Substitutions in a minibinder against a Corynebacterium ATP-binding protein

The starting design is an 83-residue minibinder that lays its first strand and first helix against the strands of its target, an ATP-binding protein from Corynebacterium (possibly a single domain of it).

Target sequence: MQIKIGFKHNSRELSIQTEKGQDEVVNQLQQFLGSQDDTIVVEGSKGARYLLVRDEVAYVEFGAENKHSVGFI

Starting design: SNAPIEIIDPTPLGLEIIIRARKSELTDAVVNELEREVRRVLRLSRRRRLSVAQNRRAFARGLTRIFARFGVKPEMTFEPLNQ

The predicted pose of the binder on its target:
């Protein structure tokens, strides 16, 4: 699954690949966004870690698997 | 190979901080200390309304101290976000 994260002061979009259960990573990020924590560390499927700053996160997009195309018929 | 690059990409207050190190060098203990230091600088910057340059110096000093404590020699890059 691919998770996309947008920032308030950076036009770069971070893309995180996950191979773990979608619920674990989704729950972690949802809890973070609803919390008072200033930062979170998220680990992708290849072991890369990302330290995110709450005040700089503009949006989180879940569900890269729904981007598969039916085809170009 | 035994040297994957780990990227931590916090975007605090007009900076992008990129840390490149081996996975073995970025243990959970190191990453926890990095996170704690980032939180400390963010709170300080908010209270004292630090400039981008002041934030960069604070992050550089704090992260360097942590890496020295753990005997880690990562490559750090501080990229300004605005032109």
């Amino acid at each position: 699954m691919q998770i996309k994260i947008g920032f308030k002061h950076n036009s770069r979009e971070l893309s995180i690949q996950t191979e773990k259960g979608q619920d674990e990573v989704v729950n972690q990020l949802q809890q973070f966004l609803g919390s008072q924590d200033d930062t979170i560390v998220v680990e992708g499927s290849k072991g890369a870690r990302y330290l995110l700053v709450r005040d700089e996160v503009a949006y989180v997009e879940f569900g890269a698997e729904n981007k598969h195309s039916v085809g170009f018929i | 190979s035994n040297a994957p690059i780990e990227i931590i990409d916090p975007t605090p207050l007009g900076l992008e901080i990129i840390i490149r190190a081996r996975k073995s060098e970025l243990t959970d203990a190191v990453v926890n200390e990095l996170e704690r230091e980032v939180r400390r600088v963010l709170r300080l910057s908010r209270r004292r309304r630090l400039s981008v340059a002041q934030n960069r110096r604070a992050f550089a000093r704090g992260l360097t101290r942590i890496f020295a404590r753990f005997g880690v020699k990562p490559e750090m890059t501080f990229e300004p976000l605005n032109q």

Binder residues I8, P12, V31, V38 and L42 cover a nonpolar patch formed by target V41, L51 and V53. Binder E35 and R39 hydrogen-bond to target T39, and salt bridges reach target R12, D38, R49 and D55. All structures here, and all verdicts on binding, come from computation rather than measurement. Each variant carries one binder substitution and is compared with its parent, the best design up to that point.

1. True or false: E6->Y would boost the binder's affinity for the target. False; predicted affinity goes down. Binder E6, in the first strand, only grazes target G47, A48 and R49, and the tyrosine variant cannot be placed reliably on the target. Such light contacts do not explain the loss.

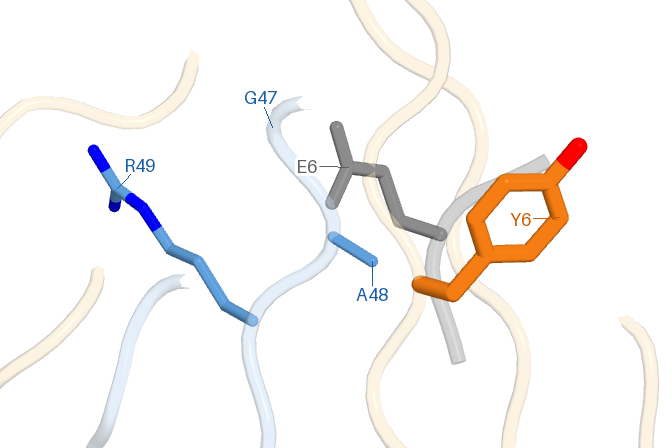
E6->Y near target G47, A48 and R49, with the old side chain gray, the new one orange and target residues blue. In every panel, a dashed line is a polar contact in that particular model; the text follows the consensus of the predictions, so the two can differ.

2. Would the E35->K variant bind the target better or worse than the parent? Far worse, by prediction. Binder E35, in the first helix, hydrogen-bonds to target T39 and rests against target T39, V41 and L51. With lysine, no dependable complex emerges. Lysine cannot accept a hydrogen bond, and its positive charge may sit poorly one turn from binder R39.

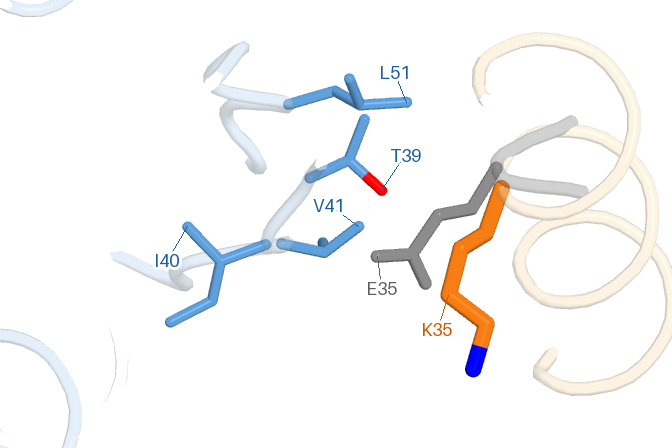
E35->K beside target T39, I40, V41 and L51.

3. What is the binding outcome of E6->G? A large predicted reduction. The glutamate's faint contact with target G47, A48 and R49 gives way to an uncertain binding mode. With so little contact to lose, a likelier cause is that flexible glycine destabilizes the binder's first strand.

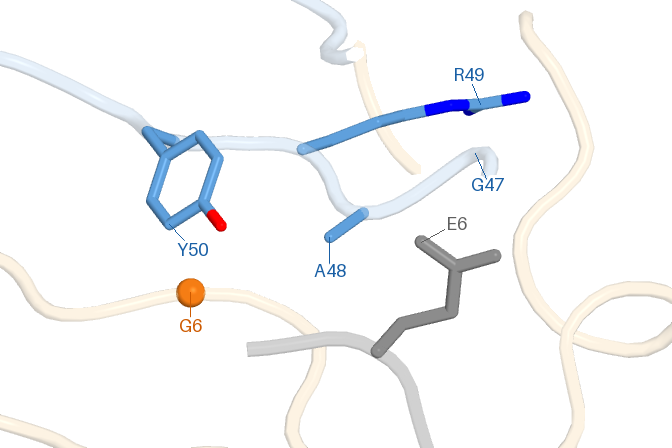
E6->G with target G47, A48, R49 and Y50.

4. True or false: with T11->A, the binder no longer binds as well as the parent. False; it is predicted to bind better, and this variant becomes the parent. In the loop after the first strand, threonine brushes target V53 and E56, while alanine brushes only E56. The larger changes lie elsewhere. Binder P4 gains a backbone hydrogen bond with target R49, binder I5 settles against that arginine, and binder E6 forms a salt bridge with target R12. Binder I8, P12 and D28 lose their respective contacts with target L51, V53 and R49. The smaller side chain may help indirectly, by letting the strand reseat.

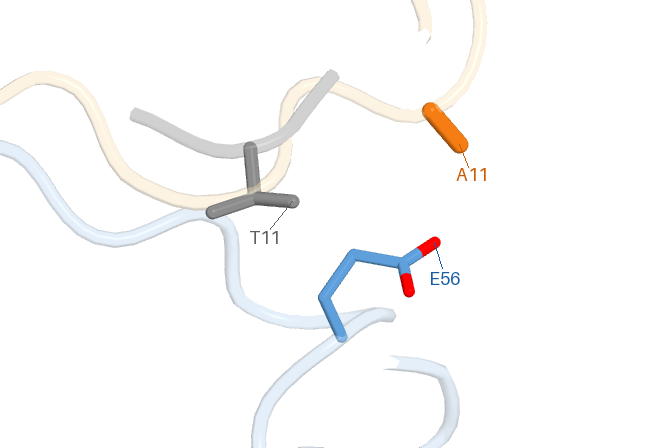
T11->A next to target E56.

5. Does the P12->V variant outperform the parent at binding? No, it is predicted to underperform by a wide margin. Binder P12 has no lasting target contact in this parent, and the valine variant finds no reliable placement. No lost contact accounts for this, though proline's rigidity may support the loop in this arrangement.

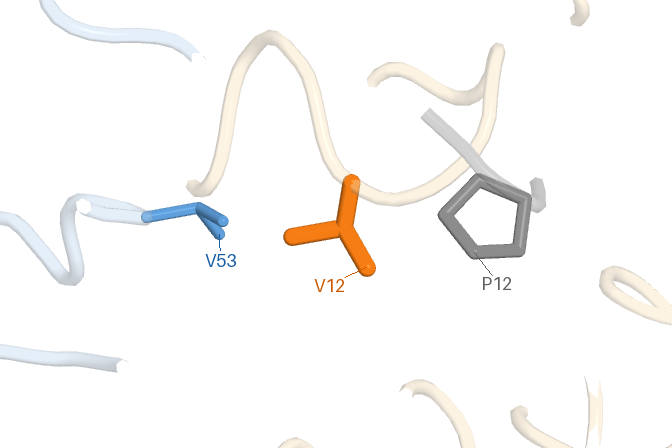
P12->V near target V53.

6. True or false: E6->D would raise affinity for the target. False; computed affinity falls. In this parent, binder E6 forms a salt bridge with target R12, lies against target Y50, and shares backbone hydrogen bonds with target R49 and L51. Aspartate leaves the docking uncertain. It keeps the charge but is shorter and less suited to strands, either of which could weaken this pairing.

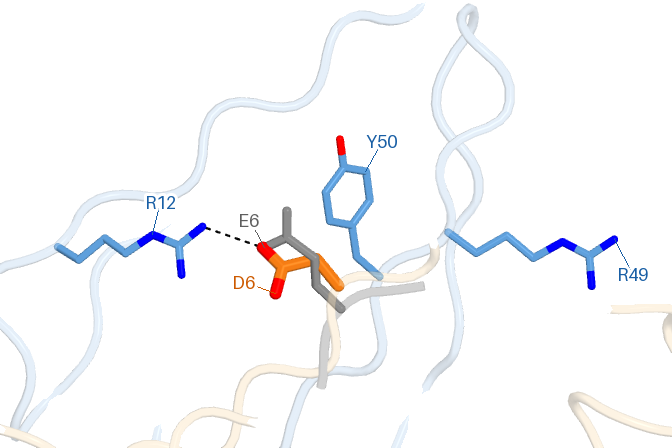
E6->D with target R12, R49 and Y50.

7. Would the V31->L variant bind better or worse than the parent? Worse, in the prediction. Binder V31, in the first helix, rests on target V41. Leucine meets target R49 instead, while binder L81 gains contact with target N10. The longer side chain seems to trade a snug nonpolar fit for a less useful one.

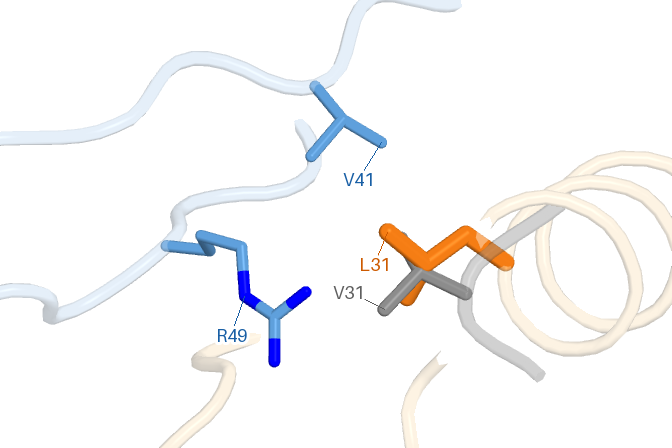
V31->L beside target V41 and R49.

8. What does I7->Y do to binding? It brings a large computed reduction. Binder I7, in the first strand, sits against target L51, whereas the tyrosine variant has no trustworthy bound position. A bulky ring with a polar tip probably fits badly where the binder and target strands meet.

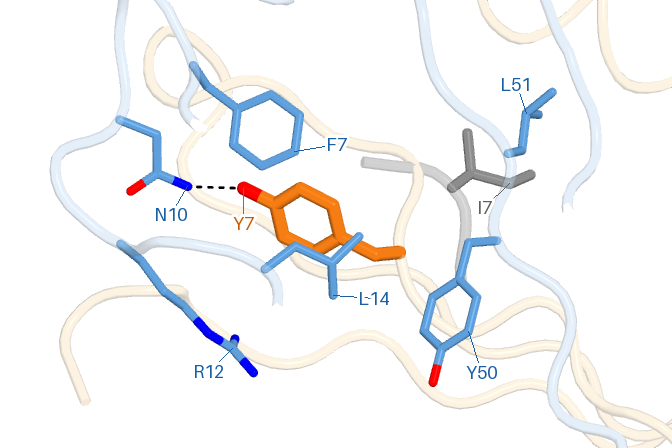
I7->Y among target F7, N10, R12, L14, Y50 and L51.

9. True or false: with E35->I, the binder no longer binds as well as the parent. True, it is expected to bind less well. Isoleucine keeps contact with target V41 and L51 but gives up the glutamate's hydrogen bonds to target T39 and the backbone of target I40. Binder R39 also loses its packing on target T39 and its bond to that residue's backbone. Together with the lysine result, this suggests that the position needs a hydrogen-bond acceptor.

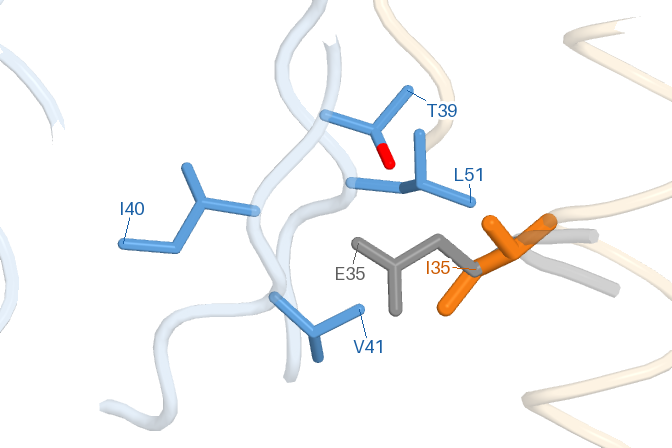
E35->I with target T39, I40, V41 and L51.

10. Does the D9->I variant outperform the parent? Yes, its predicted binding is far better, and it becomes the parent, with A11 retained. Binder D9, in the first strand, lies against target E56, whereas isoleucine lies against target L51. The binder shifts: its I8 gains a backbone hydrogen bond with target R49 and contact with target Y50, and its P10 reaches target F7. Binder P4 lets go of target A48 and R49, and binder I5 also leaves R49. The gain plausibly comes from replacing an acid near another acid with a strand-favoring side chain that covers nonpolar surface.

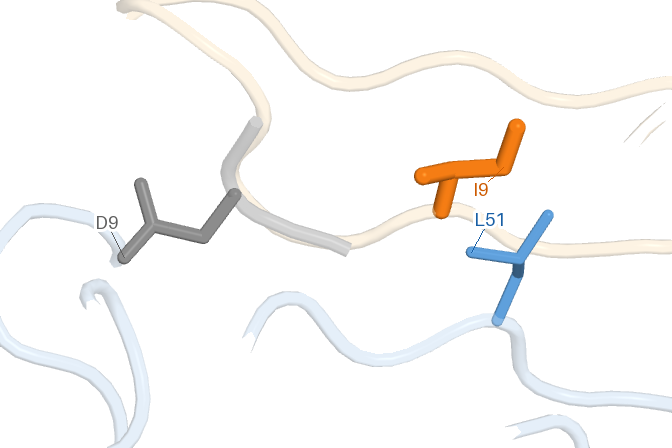
D9->I beside target L51.

11. True or false: L34->V would boost affinity. False; modelled affinity stays about level, and the parent is kept. At this position in the first helix, leucine and valine both merely skim target L51, so the interface changes little.

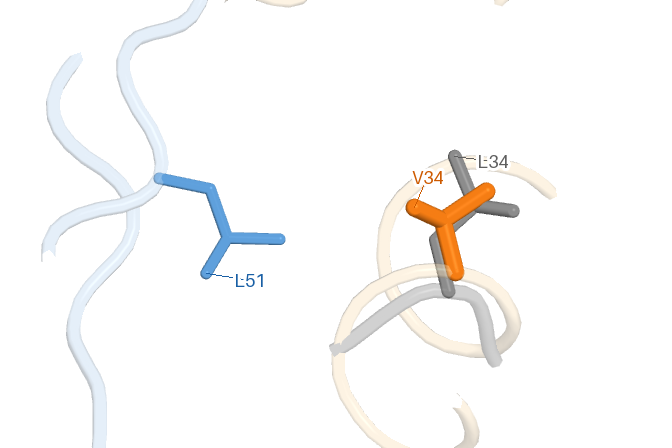
L34->V near target L51.

12. Would P12->V, made in the parent that now carries I9, bind better or worse than that parent? Better, by prediction, and V12 is carried forward with I9 and A11. Proline only grazes target V53, while valine packs against it. Binder A11 gains contact with target F7, although binder E16 loses its hydrogen bond to target N10. The same substitution fares far worse in variant 5, so the shift that accompanies I9 has probably put the loop where valine is useful.

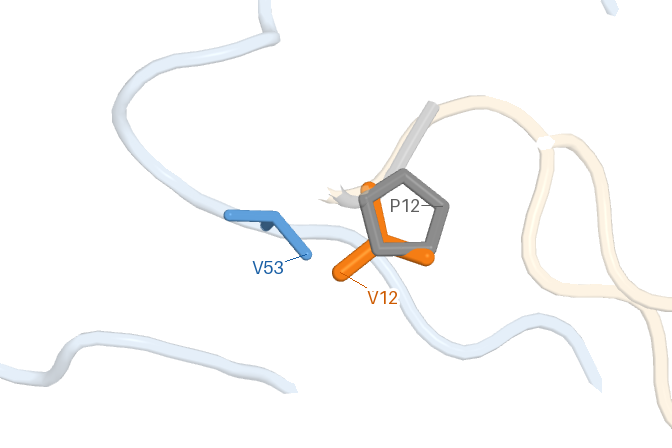
P12->V beside target V53.

13. What is the binding outcome of L34->V in this new parent? No meaningful shift is predicted, so L34 stays. Either side chain again makes only glancing contact with target L51. Binder E16 recovers its hydrogen bond to target N10 without evident benefit.

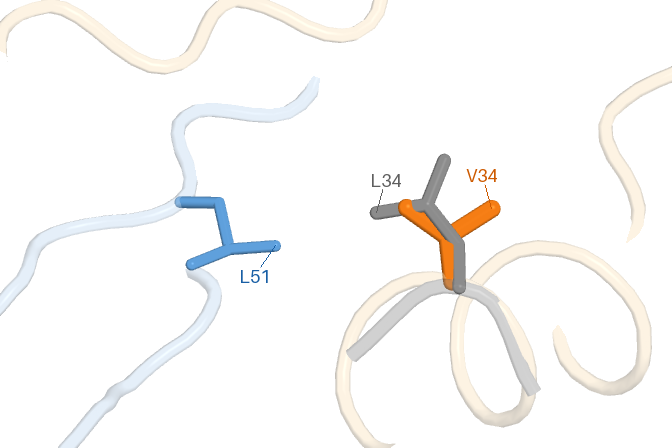
L34->V with target L51.

14. True or false: with P10->F, the binder no longer binds as well as the parent. True, it is predicted to bind far less well. Binder P10, in the loop, nestles against target F7 and L52, and its backbone hydrogen-bonds to target N10. Phenylalanine keeps target F7 but exchanges the other two for target R12 and L14, while binder I7 picks up target R49. The large ring probably cannot occupy proline's niche or hold the backbone in the same shape.

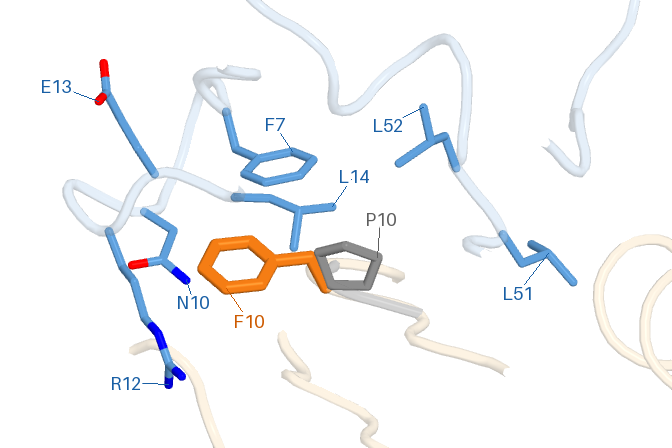
P10->F among target F7, N10, R12, E13, L14, L51 and L52.

15. Does the V12->L variant outperform the parent? No, they are predicted to perform alike, and V12 remains. Both side chains rest on target V53, which suggests that either aliphatic residue covers it adequately.

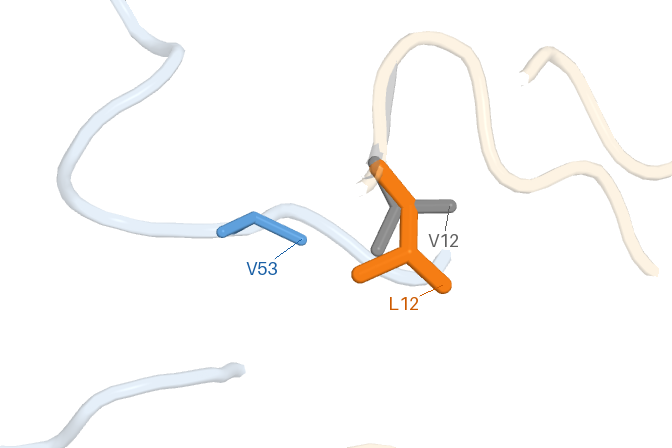
V12->L next to target V53.

16. True or false: A58->L would increase affinity. False; expected affinity is about the same, and the parent stands. Neither residue makes a sustained target contact from this position in the second helix. Binder I7 gains contact with target R49 and binder E16 bonds to target N10, with no apparent net effect.

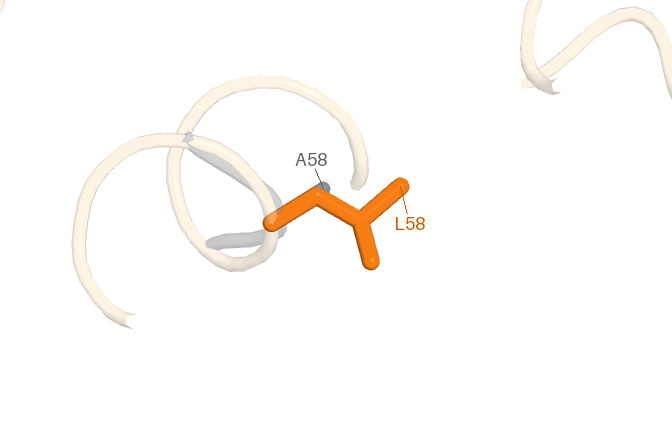
A58->L, with no target residue close enough to draw.

The best design overall combines D9->I, T11->A and P12->V. Its interface is modelled with confidence, and it is predicted to bind far better than the starting design.

Final design: SNAPIEIIIPAVLGLEIIIRARKSELTDAVVNELEREVRRVLRLSRRRRLSVAQNRRAFARGLTRIFARFGVKPEMTFEPLNQ

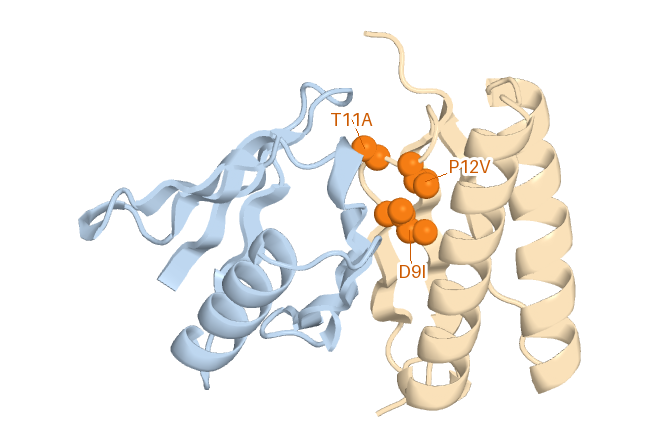
The final complex, with the target pale blue, the binder pale orange and the side chains that differ from the start as orange spheres.

The predictions favor a binder that pairs a strand with the target and covers the nonpolar surface beside it. Binder E6 and I8 make backbone hydrogen bonds with target R49, and I8 also bonds to target L51. Compact nonpolar side chains suit the next positions: binder I9 on target L51, binder P10 on target F7 and L52, and binder A11 on target F7 and E56. Valine or leucine at binder position 12 suits target V53, though valine's advantage appears only with I9 in place.

Along the first helix, the favored design keeps aliphatic V31, V38 and L42 over target V41, L51 and V53, and polar E35 and R39 bonded to target T39. Binder E16 and D28 pair with target R12 and R49, and binder R46 with target D38 and D55, although no variant substitutes these three charged residues. Valine at binder position 34 and leucine at 58 make little predicted difference.

In the parents where they are tried, the predictions disfavor tyrosine, glycine or aspartate at binder position 6, aromatic rings at 7 and 10, the longer leucine at 31, and lysine or isoleucine in place of the hydrogen-bonding glutamate at 35.